A protein surface rich in arginine and glutamate poses an awkward chemical problem. A binder must strip water from charged groups and supply partners in its place, while also covering the few hydrocarbon patches between them. The site on this target, a DUF2344 domain-containing protein from Chloroflexota, was of that kind, and the binder was a nanobody. All structures and effects on binding described here were computed from predicted interfaces, not measured.

Target sequence: MPSAVLCLWHPTHLRRPAPRQPRRNLEVPRSENPEAQGRSQSGGRGVRLRLTFAKQGALRYTGHLDVQRIWERTVRRAGLPLAYTHGFRPRPKIQLASALPLGFASRAEIVDVWLEEDLSPDEALRARLQENAPPGLEILRLERVDDRAPALQNQLRAAEYEVTLLDAPPEPELDRRVRAVLEAGSLPRTRRGKTYDLRPLIESLRLLPPDAQGRPRLAMRLAAREGATGRPDEVLAALSIPLHAARVERVGLIFEPQINTEEHG

Starting nanobody: QVQLQESGGGLVQSGGSLRLSCAASRNNSDIYIIGWYRQAPGNQRELVASISSKGTTLYVDSVKGRFTISRDIAENTVYLQMNSLNPEDTAVYYCKGSIYTSDRYEYYWGKGTQVTVSS

Residues are numbered sequentially along each chain, not by an antibody scheme. In the starting model, the nanobody's CDR1 and CDR2 met a target helix bearing R128, E131 and N132. CDR3 lay against the target's R76 and R77, and the framework reached the target loop from E117 to D122. Each round made replacements in the template, the best nanobody so far, and was judged against it.

The first round combined S52M in CDR2 with Y108N in CDR3. S52 had rested on the target's R128 and hydrogen-bonded to its E131, while Y108 had no stable contact. The variant ranked far worse, and no binding pose could be trusted. Methionine could not replace the serine's hydrogen bond, though Y108N may have contributed too.

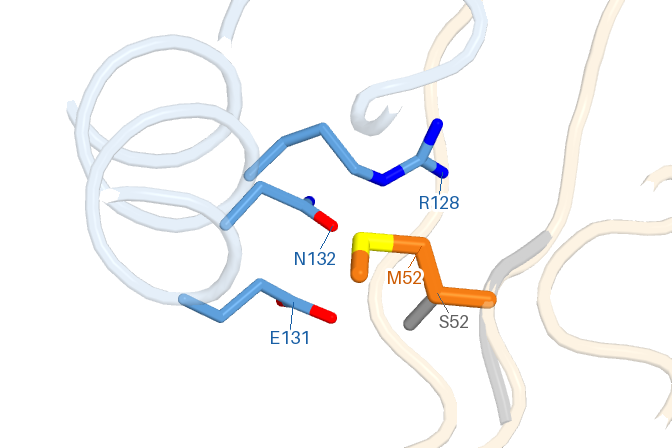
S52M overlaid on the earlier pose near R128, E131 and N132, with the old side chain gray, the new one orange and target residues blue. In every panel, a dashed line is a polar contact in that particular model; the text follows the consensus of the predictions, so the two can differ.

Round two tested Y32V alone, at a CDR1 tyrosine that lay against the target's N132 and hydrogen-bonded to it. This came out far behind in the prediction, without a reliable pose. Valine has neither the reach nor the hydroxyl of tyrosine, and either could have mattered.

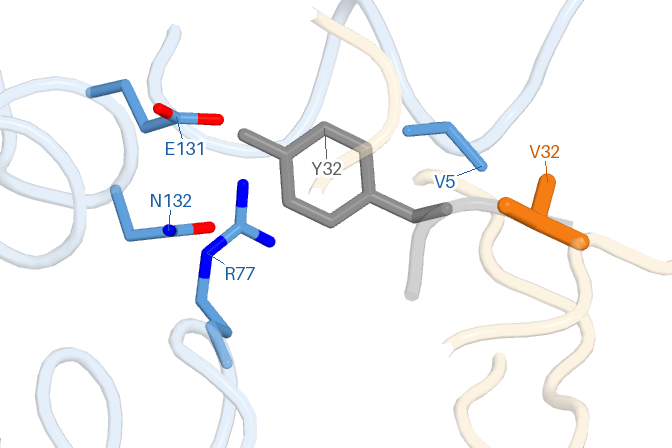
Y32V overlaid on the earlier pose, with target R77, E131 and N132.

Round three made S50W and I51Q in CDR2. S50 had hydrogen-bonded to the target's R128, partly through backbone, and I51 only grazed that arginine. The pair ranked far worse and left the pose uncertain. Tryptophan may have been too bulky for the serine's place, although the replacements were not separated.

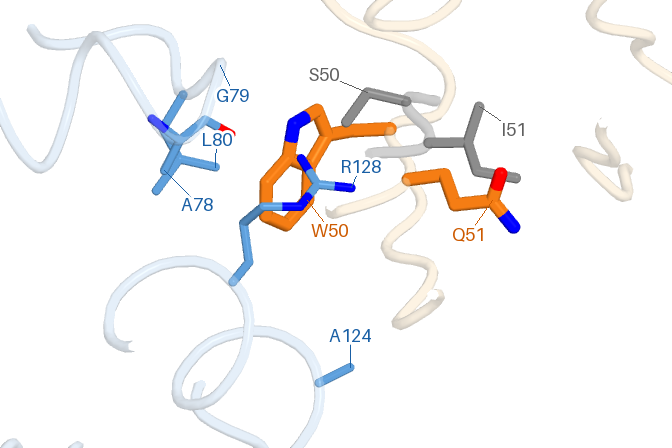
S50W and I51Q overlaid on the earlier pose, with target A78, L80, A124 and R128.

Round four paired L58I in CDR2 with Y100F in CDR3. L58 had covered the target's A124, L125 and R128, and Y100 had leaned on its R77. The variant ranked better and became the template. In a shifted pose, I58 exchanged A124 for the target's L119, which the binder's V60 now also touched, while F100 stayed on R77. Closer hydrophobic packing was a plausible cause, but neither replacement could be credited alone.

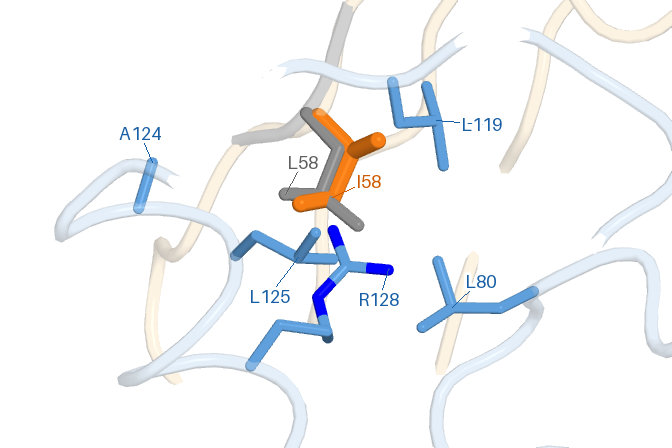
L58I among target L119, A124, L125 and R128, with the old binder overlaid on the new pose.

In round five, Y32W accompanied T56R in CDR2. Y32 now hydrogen-bonded to the target's E131 as well as N132, and T56 touched its A127 and hydrogen-bonded to R128 and E131. The prediction put this variant far behind, with no dependable pose. Both side chains had grown, and the new arginine may have been repelled by R128.

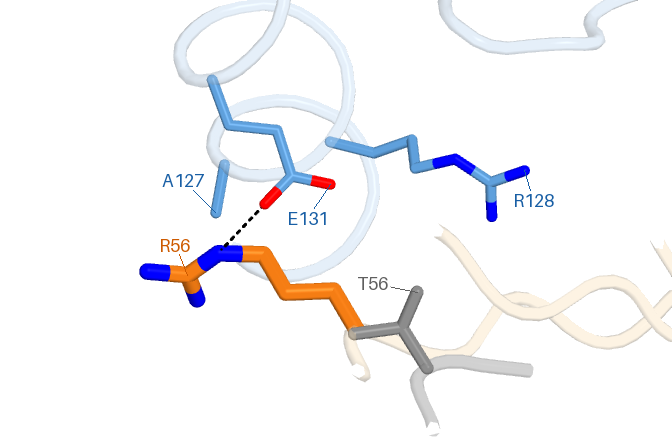
T56R beside target A127, R128 and E131.

Round six introduced two acids, S52E and Y105D. S52 still met the target's R128 and E131, whereas Y105 in CDR3 had no lasting contact in this template. The result ranked far worse. D105 formed a salt bridge with the target's R77, but E52 sat near the like charge of E131, and the binder's T56 lost hydrogen bonds to R128 and E131. Repulsion at position 52 probably outweighed the new bridge.

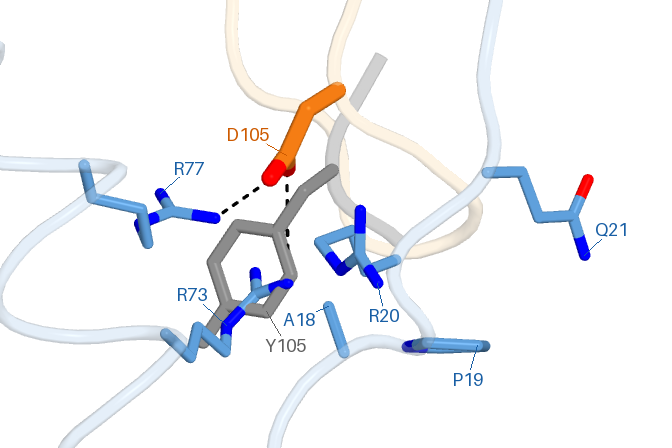
Y105D near target R20, R73 and R77.

Round seven changed only that unengaged tyrosine, with Y105E. It came out ahead in the prediction and was carried forward. The pose shifted, and E105 formed a salt bridge with the target's R76. A carboxylate evidently suited this arginine-rich patch, which supported the suspicion that S52E had caused the previous setback.

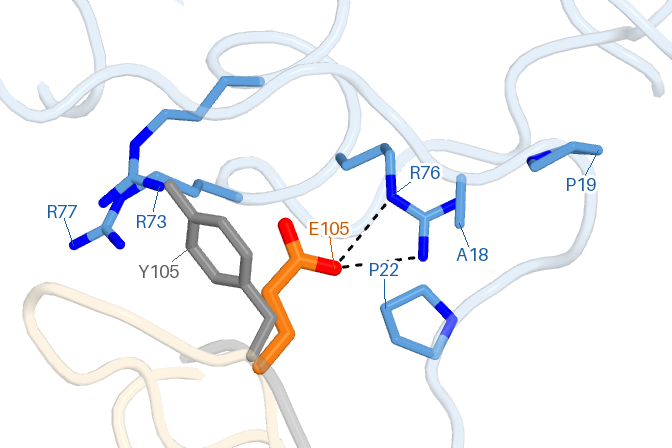
Y105E near target R73, R76 and R77.

Round eight made Y32K and I33L in CDR1. Y32 had lain against the target's E131 and N132, hydrogen-bonding to both, and I33 had touched its A78. This variant ranked far worse. Neither new residue held a contact, and as the pose moved, the binder's V60 left the target's E117 and L119. Lysine apparently could not stand in for tyrosine, even with a glutamate nearby.

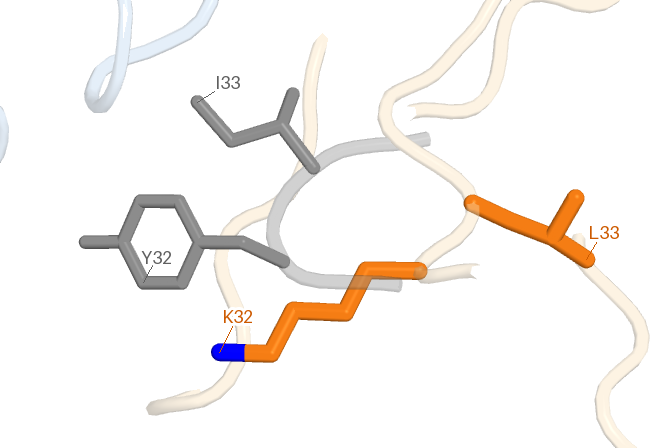
Y32K and I33L, with the old binder overlaid on the new pose and no target residue close enough to draw.

Round nine combined E106R and Y107V in CDR3. E106 had no regular partner, and Y107 just brushed the target's R76. The pair came out behind. R106 grazed the target's N25 and V107 its E27 and R76, while the binder's D61 lost hydrogen bonds to the backbone of target D118 and S120. Those distant losses may have cost more than the faint new contacts returned.

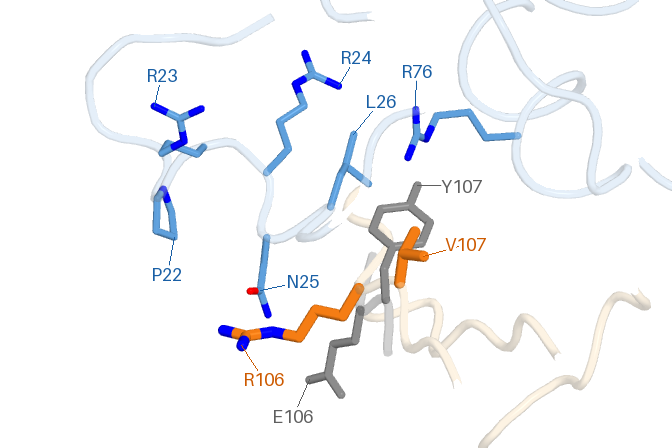
E106R and Y107V near target R23, R24, N25 and R76.

Round ten brought back I33L, this time with E106Q. I33 still rested on the target's A78, and E106 remained unengaged. The variant ranked better and became the template. L33 lightly touched the target's R77, A78, G79 and R128, while Q106 found no partner. In the adjusted pose, the binder's E105 traded its bridge to R76 for R77, and its D61 gained contact with target L119 as I58 lost it. The contacts did not clearly explain the gain, but this tolerance of leucine pointed to Y32K as the problem in round eight.

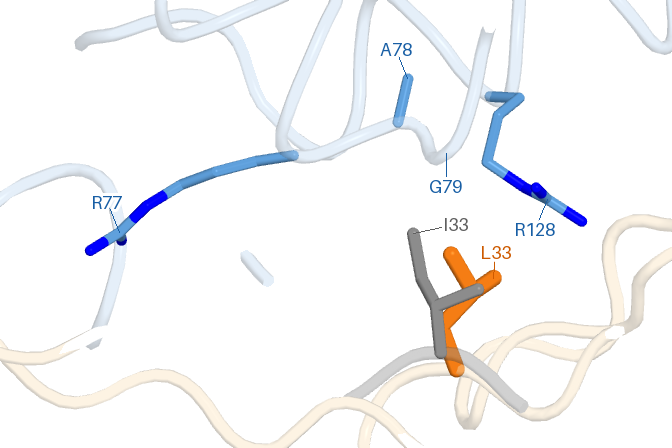
I33L beside target R77, A78, G79 and R128.

Round eleven tried S53Y, at a CDR2 serine with no consistent target contact. It ranked worse. Y53 lay against W9 and P11 near the target's N-terminus, but the binder's Y32 lost its hydrogen bond to E131, and its T56 no longer packed against A127 and R128. The added surface seemed to come at the expense of the helix contacts.

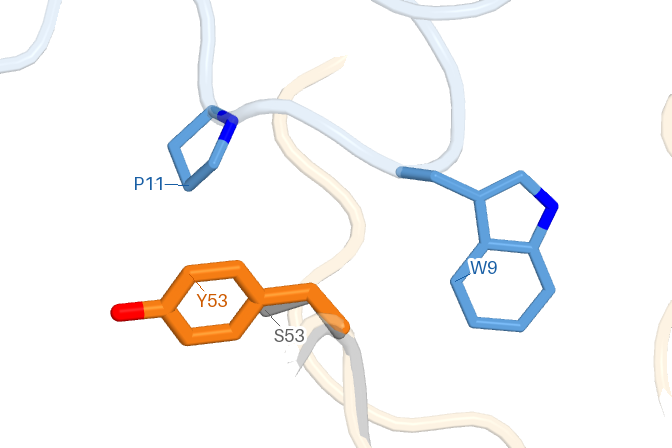
S53Y with target W9 and P11, the old binder overlaid on the new pose.

Round twelve joined Y32R with S52H. Both original residues had hydrogen-bonded to the target's E131, and Y32 to its N132 as well. The variant fell far behind in the prediction. H52 touched R128 and E131 without the hydrogen bond, R32 approached the like charge of the target's R77, and the binder's E105 lost its bridge there. Lost hydrogen bonds and repulsion probably both contributed.

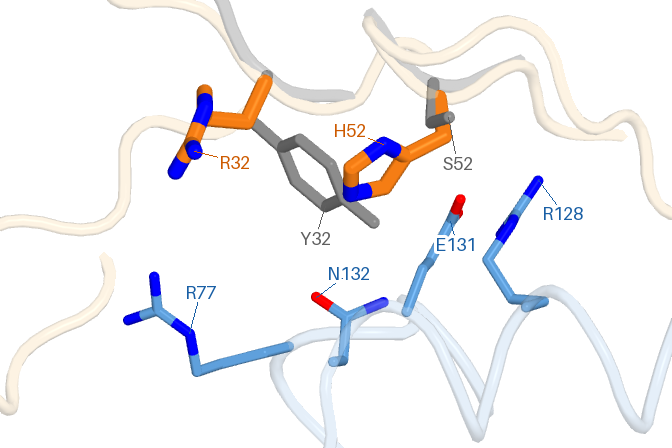
Y32R and S52H with target R77, R128, E131 and N132, the old binder overlaid on the new pose.

In round thirteen, Y32F and S52P altered the same two partners of the target's E131. They ranked far worse, and no credible pose emerged. Phenylalanine kept the ring but lacked the hydroxyl, suggesting that a ring was not enough. Proline, however, also removed a hydroxyl and may have distorted CDR2.

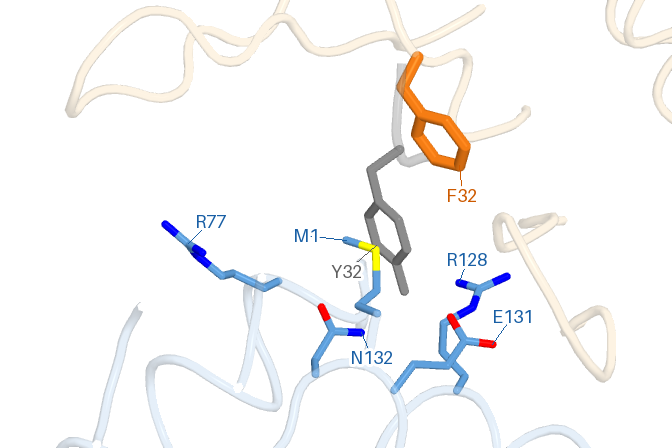
Y32F overlaid on the earlier pose, with target R128, E131 and N132.

Round fourteen paired K54Y with T56V in CDR2. K54 had rested on the target's E131, and T56 had packed against A127, R128 and E131, hydrogen-bonding to the latter two. The pair came out far behind, with no trustworthy pose. Valine is nearly the shape of threonine, so the missing hydroxyl was a natural suspect, though the lysine was also gone.

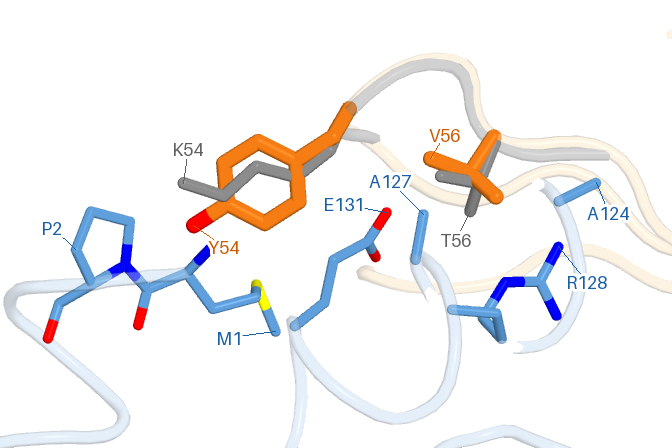
K54Y and T56V overlaid on the earlier pose, with target A127, R128 and E131.

Round fifteen made K54L alone, changing the lysine that lay against the target's E131. It ranked far worse. The nanobody adopted a different pose, with L54 against the target's L65, D66 and R69. Although K54 had shown no salt bridge, its positive charge near E131 may have helped locate CDR2, which would also fit the result with K54Y.

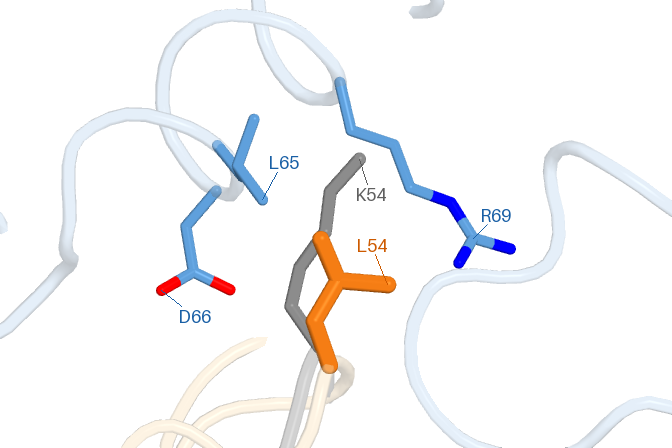
K54L with target L65, D66 and R69, the old binder overlaid on the new pose.

Round sixteen combined S52R and T56Y, at two residues that had hydrogen-bonded to the target's E131, with T56 also holding R128. The prediction placed it far behind and gave no settled pose. Both new side chains could form hydrogen bonds, but were probably too long for the spaces available.

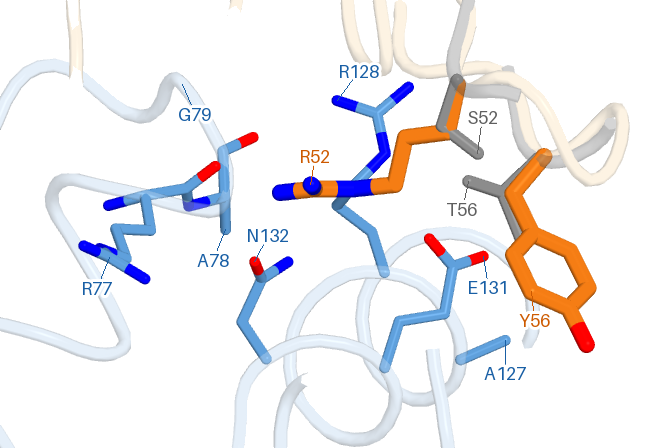
S52R and T56Y overlaid on the earlier pose, with target A127, R128, E131 and N132.

Round seventeen made Y32H and S52F, again changing the tyrosine on the target's E131 and N132 and the serine on E131. This ranked far worse. H32 kept no regular contact, F52 lay on R128 and N132, and the binder's K54 and T56 lost packing against the helix. Histidine may have been too short, and phenylalanine may have pushed CDR2 aside.

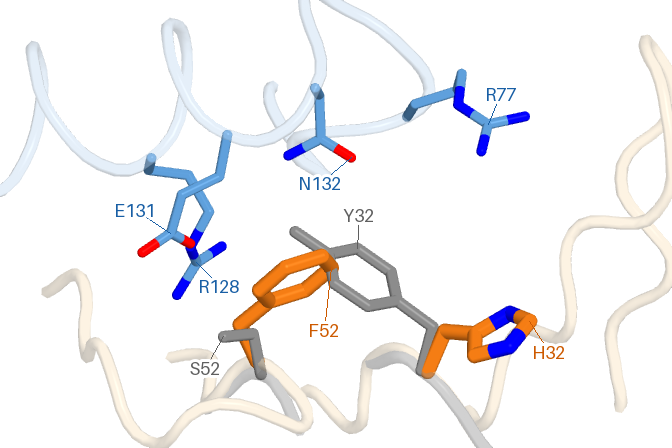
Y32H and S52F with target R128, E131 and N132, the old binder overlaid on the new pose.

The best design overall was the template from round ten, carrying I33L, L58I, Y100F, Y105E and E106Q. It ranked far better than the starting nanobody, and its interface was predicted with confidence.

Final nanobody: QVQLQESGGGLVQSGGSLRLSCAASRNNSDIYLIGWYRQAPGNQRELVASISSKGTTIYVDSVKGRFTISRDIAENTVYLQMNSLNPEDTAVYYCKGSIFTSDREQYYWGKGTQVTVSS

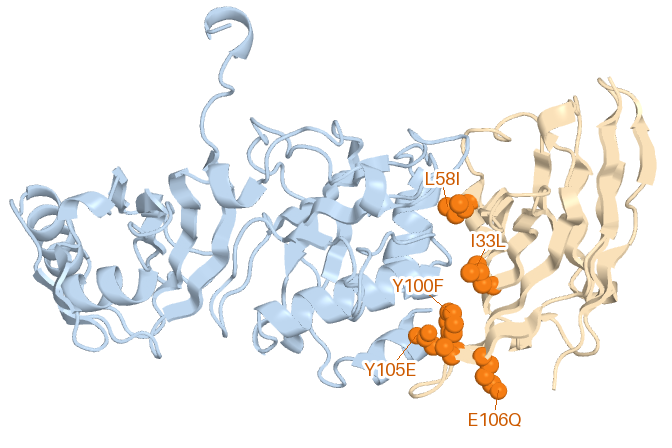
The final complex, with the target pale blue, the binder pale orange and side chains that differ from the start as orange spheres.

The predictions favored polar partners for the target's R128, E131 and N132: tyrosine at binder position 32, small hydroxyl side chains at 50, 52 and 56, and lysine at 54. Every variant altering these ranked far worse, though only Y32V and K54L were tested alone. Around this core, the best design placed aliphatic side chains at 58 and 60 against the target's L125 and L119, a ring at 100 on R77, and glutamate at 105 beside R76 and R77. The binder's D61 and K64, never varied, formed salt bridges with the target's R144 and D122, and D61 also held the loop backbone.

The predictions argued against bulk or lost hydroxyls in the polar core, against like charges facing the target's E131 or R77, and against new peripheral contacts that disturbed existing ones. They favored conservative changes around the core and an acid facing the arginine patch.